On the YlxR domain-containing protein from Bacillota, the surface covered by this nanobody spans one face of a helix and the strand and loops beside it. The helix presents lysines, a glutamate, an isoleucine and an asparagine, while the neighbouring segments add a valine and a leucine, so charged and nonpolar groups lie close together.

The target sequence: MIKKEKRIPLRKCTICGEHKDKFNLIRVVKNKDEGISVDLTYKKNGRGAYICKSMECYEKAKKSSRLKNALQSNIDEKIYEKIKEIIMNS

The starting nanobody: EVQLVESGGGVVQPGGSLRLSCAASGFTFSSLIMAWYRQAAGIERELIASIWLSGDATYVDSVKGRFTISRDNSENTMYLQMNSLRAEDTGLYYCARVNIARPGHFYWGQGTLVTVSS

Modelled complex:
């Protein structure tokens, strides 16, 4: 029996609080060089926040300050549009 | 059925250029975020360039200014123009939908090999 298992790290959705495989979440990152962006690589340096790939979490994110607070920065509407684009393409 | 076919790879000298193509069928190409990935020997596939529905493109730092991703939705085709090629660009190049490029998903084709050698 193998004592340690290799697993994909879990992350907590900033909006609903559920823990999921990080590749099943959308990563939004605050990066010194680029500012706020959606991180399709999951590897960009910077403070990251994760959001479920669901319209429910998207709508809650738009109505709340949770993403702004998690990243300690204002969130451009263009970022929310990219989050929606990922969800609609899931 | 979804199909993605990469082409345009080859052998080039450092400083050379190649244009890769990704022909897609079985889905509405224009409604998807598409990306190029590469895999060097002994390394996991890595996303190197992506193109959003808006036409916005994003690149990893190692290819910025040298590679250009584009798409032609009328031809259901995506391209990667690779200029100023370096030895470290050698590898298999794959196109994919961003949302399915994770372990255990098998929409990967054979890829197209790019070899940069002096």
């Amino acid at each position: 029996m193998i004592k340690k298992e290799k697993r994909i790290p879990l992350r907590k959705c900033t909006i609903c609080g559920e823990h999921k495989d990080k590749f099943n979440l959308i990563r939004v990152v605050k990066n010194k060089d680029e500012g706020i962006s959606v991180d399709l690589t999951y590897k960009k340096n910077g403070r990251g926040a994760y959001i479920c790939k669901s319209m429910e979490c998207y709508e809650k994110a738009k109505k709340s300050s949770r993403l702004k607070n998690a990243l300690q920065s204002n969130i451009d509407e263009k970022i929310y549009e990219k989050i929606k684009e990922i969800i609609m393409n899931s | 059925e979804v199909q993605l076919v990469e082409s345009g790879g080859g052998v080039v000298q450092p400083g050379g250029s190649l244009r890769l193509s990704c022909a897609a069928s079985g889905f509405t190409f224009s409604s998807l975020i598409m990306a190029w990935y590469r895999q060097a020997a002994g390394i996991e596939r890595e996303l190197i360039a992506s193109i959003w529905l808006s036409g916005d493109a994003t690149y990893v730092d190692s290819v910025k200014g040298r590679f250009t991703i584009s798409r032609d939705n009328s031809e259901n085709t995506m391209y990667l123009q690779m200029n100023s090629l370096r030895a470290e660009d050698t590898g298999l190049y794959y196109c994919a939908r961003v949302n399915i490029a994770r372990p255990g998903h098998f929409y990967w084709g054979q890829g197209t090999l790019v070899t940069v050698s002096s």

What follows is a ranked series of variants, each compared with the parent sequence, meaning the best design up to that point. All structures and binding effects are computed rather than measured, and they may be mistaken. Residues are numbered sequentially along each chain, not by an antibody scheme.

With S31→L in place, the binder is predicted to bind the target worse than its parent. The binder's S31, in CDR1, has a backbone hydrogen bond with N89 on the target helix, whereas the leucine design cannot be placed on the target with confidence. A backbone bond could in principle survive a side-chain replacement, so leucine's greater bulk or its effect on the loop may be responsible.

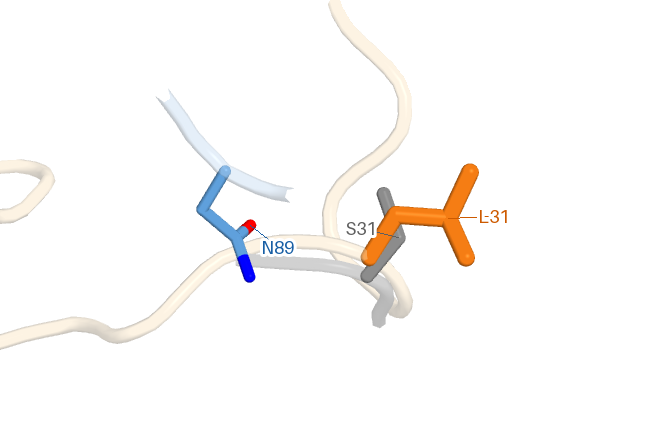
S31→L beside target N89, with the old side chain in gray, the new one in orange and the target in blue. Here and below, any dashes link polar atoms that lie close in one sampled model; the text counts only contacts that most of the models share.

It seems from the prediction that I33→R is unfavorable to binding. In the parent sequence, this CDR1 isoleucine rests against the target's E85 and I86. Arginine might look like a partner for the glutamate, but no reliable binding arrangement emerges. A long, charged side chain is probably a poor substitute for a compact, nonpolar one beside I86.

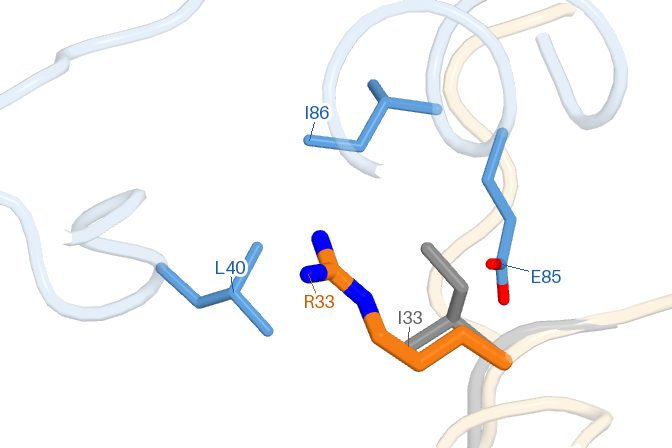
I33→R laid onto the parent's pose, with target L40, E85 and I86.

The S54→D design looks, in the model, like neither a better nor a worse binder than the parent sequence. The CDR2 serine only grazes target E85, and aspartate brings a second negative charge close to that glutamate. Elsewhere, the binder's I100 gains a contact with target K53. Repulsion and new packing may offset each other, and S54 stays.

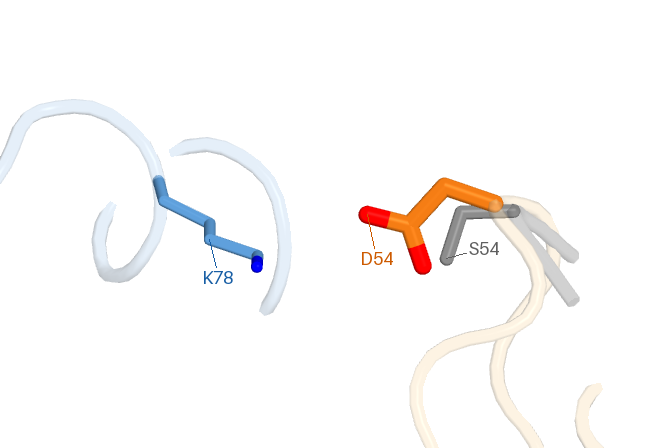
S54→D, shown with target K78.

I33→N is predicted to weaken binding. The isoleucine's packing against target E85 and I86 gives way to an uncertain placement of the binder. Asparagine is close to isoleucine in size but polar, so this result and the arginine design together suggest that nonpolar character matters here.

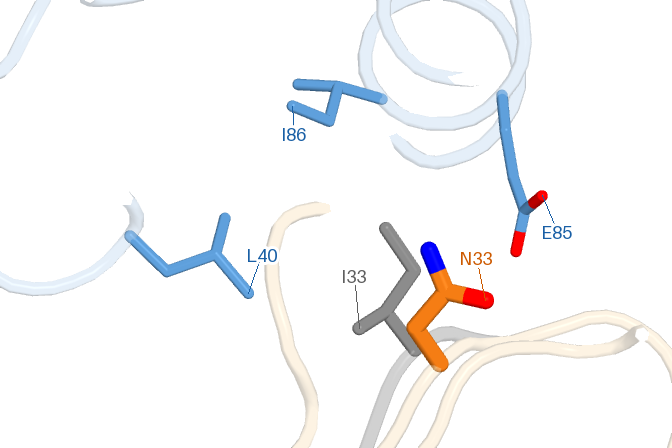
I33→N overlaid on the parent's pose, near target L40, E85 and I86.

For D56→W/R102→P, the model expects binding to fall. In the parent, D56 of CDR2 forms salt bridges with target K78 and K82, and R102 of CDR3 pairs with target D21. The replacements remove both binder charges, and proline also restricts the backbone. The resulting complex is too uncertain to read, and this design cannot divide the blame between the two changes.

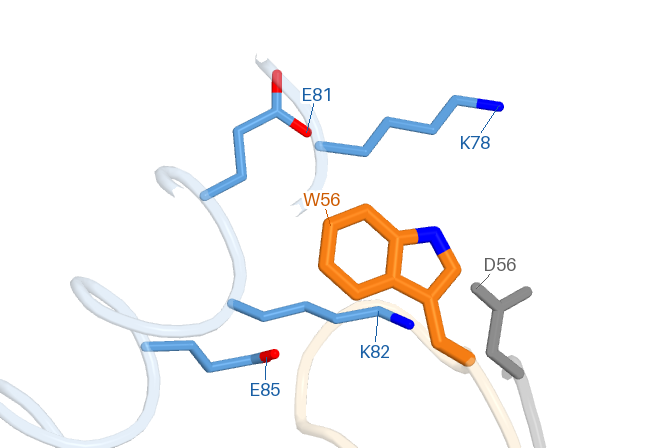
D56→W among target K78, E81, K82 and E85.

The W52→K design is computed to bind less strongly than the parent sequence. The binder's W52, in CDR2, lies against target V38, L40, K82, E85 and I86, spanning strand, loop and helix. With lysine there, the model finds no dependable fit. A thin, charged chain presumably cannot replace a broad ring that covers both hydrophobic residues and the carbon stems of charged ones.

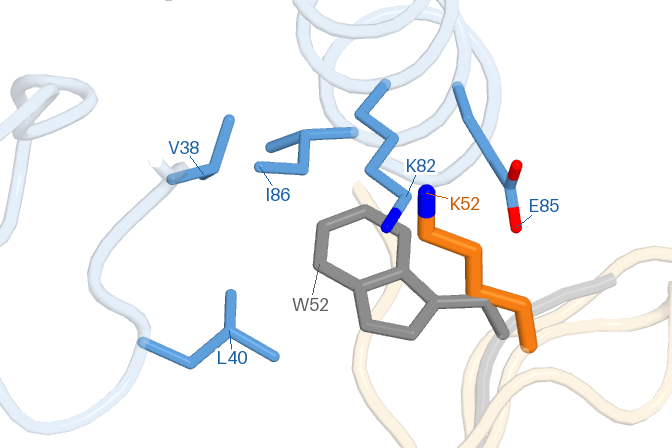
W52→K laid onto the parent's pose, with target V38, L40, K82, E85 and I86.

With D56→G in place, predicted binding is worse. Glycine has no carboxylate to offer target K78 and K82, and the binder's position becomes uncertain. Because D56 changes alone here, the result supports a role for its salt bridges, although extra flexibility in CDR2 could contribute too. The starting nanobody remains the parent.

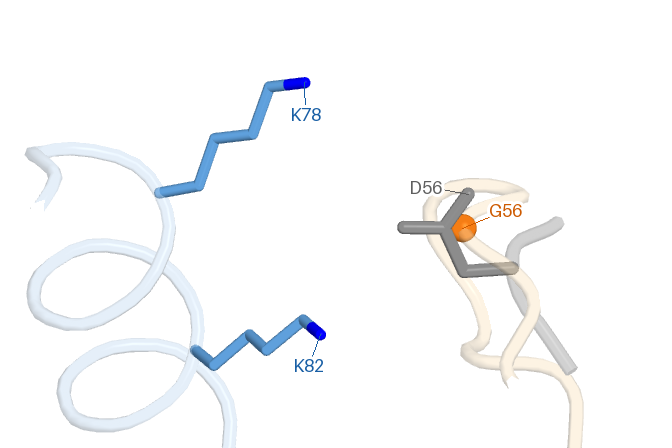
D56→G beside target K78 and K82.

T58→D/I100→V appears favorable to binding in the model. Neither original residue has a consistent contact with the target. Now D58, in CDR2, forms a salt bridge with target K82, while V100, in CDR3, packs against target K53 and makes a backbone hydrogen bond with it. Another acid plausibly suits the helix's lysines, and the smaller valine may let CDR3 settle closer. Either or both could account for the gain, and both pass into the new parent sequence.

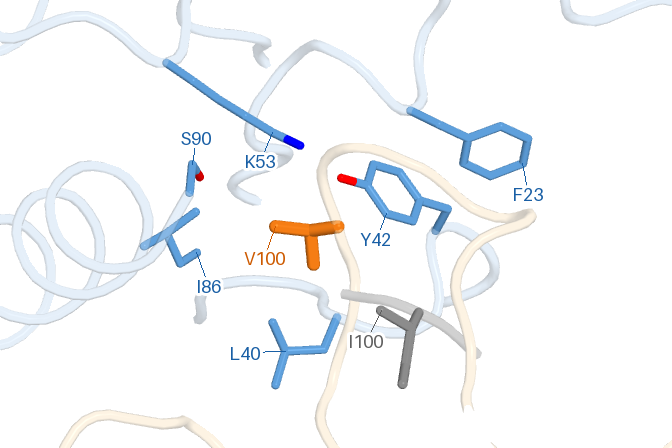
I100→V with the earlier binder laid onto the new pose, showing target F23, L40, Y42, K53, I86 and S90.

The W52→D design looks like a far worse binder than this parent in the prediction. Tryptophan's packing against target V38, L40, K82, E85 and I86 is replaced by no clear binding geometry. Aspartate is probably too short to cover that patch, and burying its charge would be costly. Neither a positive nor a negative side chain has stood in for the ring.

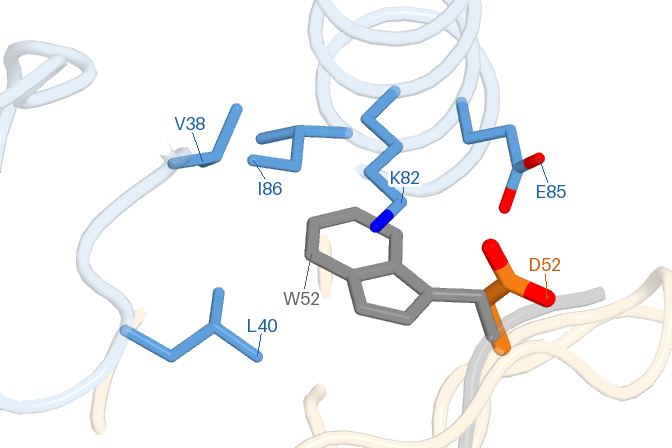
W52→D overlaid on the parent's pose, among target V38, L40, K82, E85 and I86.

S50→D is expected to weaken binding. The CDR2 serine lightly brushes target L40, and aspartate finds no lasting partner. The binder's P103 gains packing against target Y42, but its framework residue K64 loses a salt bridge to target E34. That loss, or the cost of an unpaired charge near a leucine, may explain the decline.

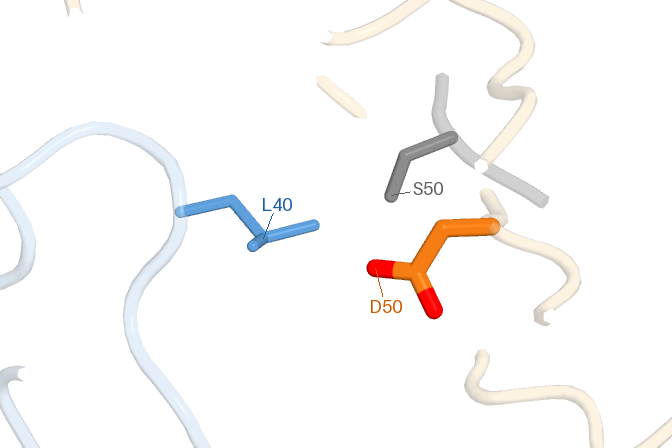
S50→D near target L40.

For L53→H, the model expects binding to hold. At this CDR2 position, histidine keeps both leucine's backbone hydrogen bond with target E85 and its packing against that residue. The unchanged contacts fit the unchanged outcome, and the parent keeps its leucine.

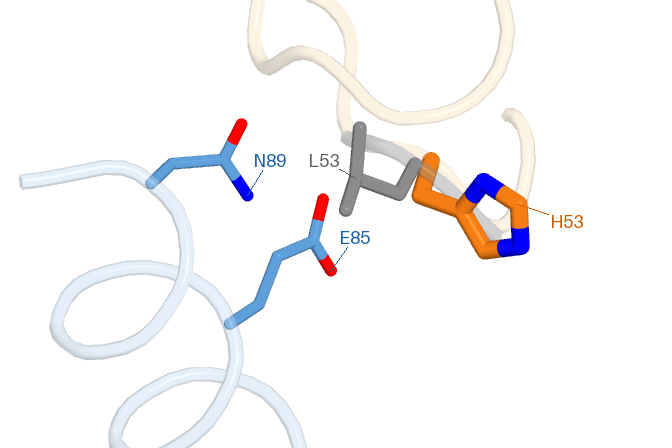
L53→H beside target E85 and N89.

The L53→Y design is predicted to bind less strongly than the parent sequence. Tyrosine also preserves the backbone hydrogen bond and packing with target E85, and the binder's P103 even picks up a contact with target Y42. These contacts do not explain the decline. Tyrosine may simply be too large for a site that accepts leucine and histidine.

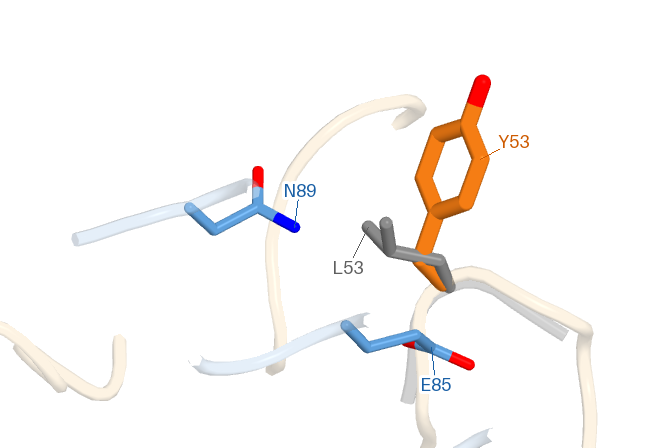
L53→Y beside target E85 and N89.

With L53→Q/D58→I in place, modelled binding is far worse. In the parent, L53 packs and hydrogen-bonds with target E85, and D58 pairs with target K82. The variant has no trustworthy placement at all. Isoleucine cannot form that salt bridge, which is one plausible cause, but the polar glutamine arrives at the same time and neither replacement is tested alone.

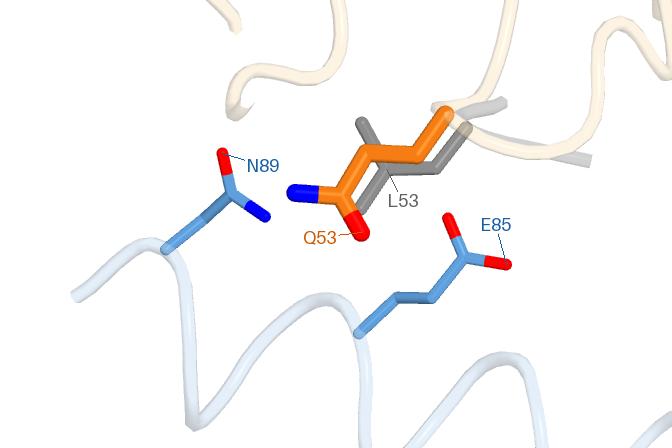
L53→Q, shown with target E85 and N89.

It seems that F106→N is strongly favorable to predicted binding. Neither phenylalanine nor asparagine at this CDR3 position touches the target consistently, so the contact changes all lie elsewhere. The binder's S54 gains a backbone hydrogen bond with target E85, its D61 packs against target D33, and its V100 packs against target N89, while the bridge from its K64 to target E34 disappears.

No direct contact explains so large an effect. Removing the aromatic ring may alter how CDR3 folds against the nanobody, and with it how the whole binder sits. N106 joins D58 and V100 in the parent sequence.

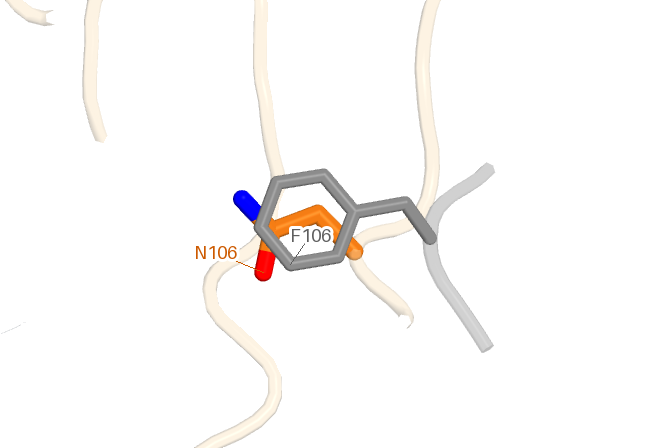
F106→N with the earlier binder laid onto the new pose and no target residue close enough to draw.

The L53→I design looks like a better binder than the parent sequence in the model. Isoleucine makes the same backbone hydrogen bond and packing contact with target E85 as leucine does, so the contacts leave the gain unexplained. It has the same size but branches nearer the backbone, which may steady CDR2 or fit the helix more closely. The replacement is carried forward.

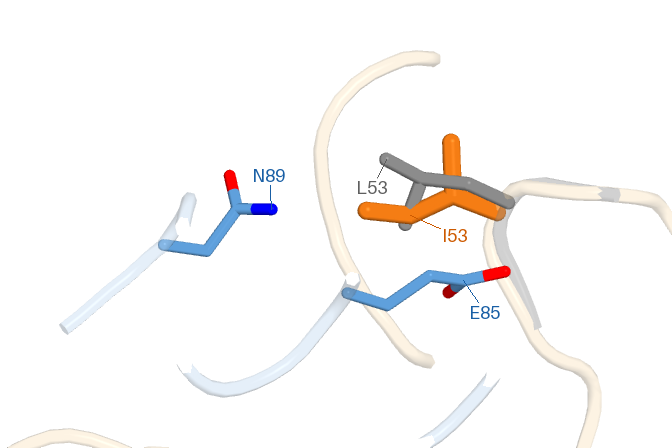
L53→I beside target E85 and N89.

Made in this updated parent, W52→K is predicted to bind far less strongly. Tryptophan still lies against target V38, L40, K82, E85 and I86, and lysine again leaves the model without a convincing complex. The improvements elsewhere apparently cannot make up for losing the ring, so W52 stays.

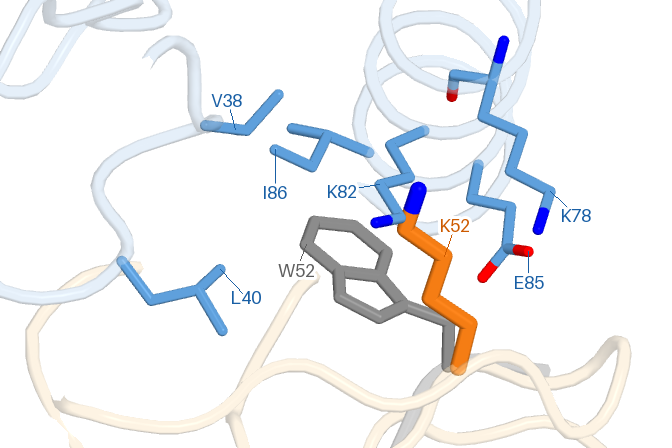
W52→K laid onto the parent's pose, with target V38, L40, K78, K82, E85 and I86.

The best design overall carries L53→I/T58→D/I100→V/F106→N. It is predicted to bind far better than the starting nanobody, and its interface is modelled with confidence.

Its sequence: EVQLVESGGGVVQPGGSLRLSCAASGFTFSSLIMAWYRQAAGIERELIASIWISGDADYVDSVKGRFTISRDNSENTMYLQMNSLRAEDTGLYYCARVNVARPGHNYWGQGTLVTVSS

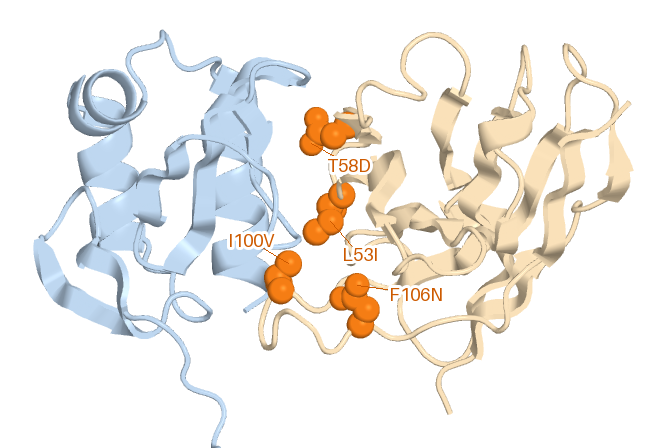
The whole final complex, with the target in pale blue, the binder in pale orange and side chains that differ from the start as orange spheres.

What the predictions favor against this target is a nonpolar core with well-placed acids beside it, carried largely by CDR2. The binder's W52 supplies a broad aromatic face across target V38, L40 and the helix. Its D56 pairs with target K78 and K82, and its D58 also pairs with K82. Target E85 is met by hydrogen bonds from binder residues 53 and 54. Isoleucine is the preferred side chain among those tried at 53, and serine suffices at 54.

Around that core, the favored design uses mostly small or medium nonpolar side chains. Framework L47 rests on target T41. In CDR3, V98 meets target L40, A101 meets target S90, and P103 meets target F23 and Y42, while V100 packs against target I86 and N89 and keeps its backbone hydrogen bond with K53. Position 106 favors asparagine over phenylalanine, a reminder that residues without a steady target contact can matter greatly.

The predictions argue most strongly against trading the binder's W52 for a charged residue. They also disfavor removing the acid at 56, adding one at 50, or placing tyrosine at 53 and, at least in the starting nanobody, leucine at 31 or a polar or charged side chain at 33. Negative charge is favored where it can pair with the target's lysines, and hydrophobic packing is best preserved over the patch beside them.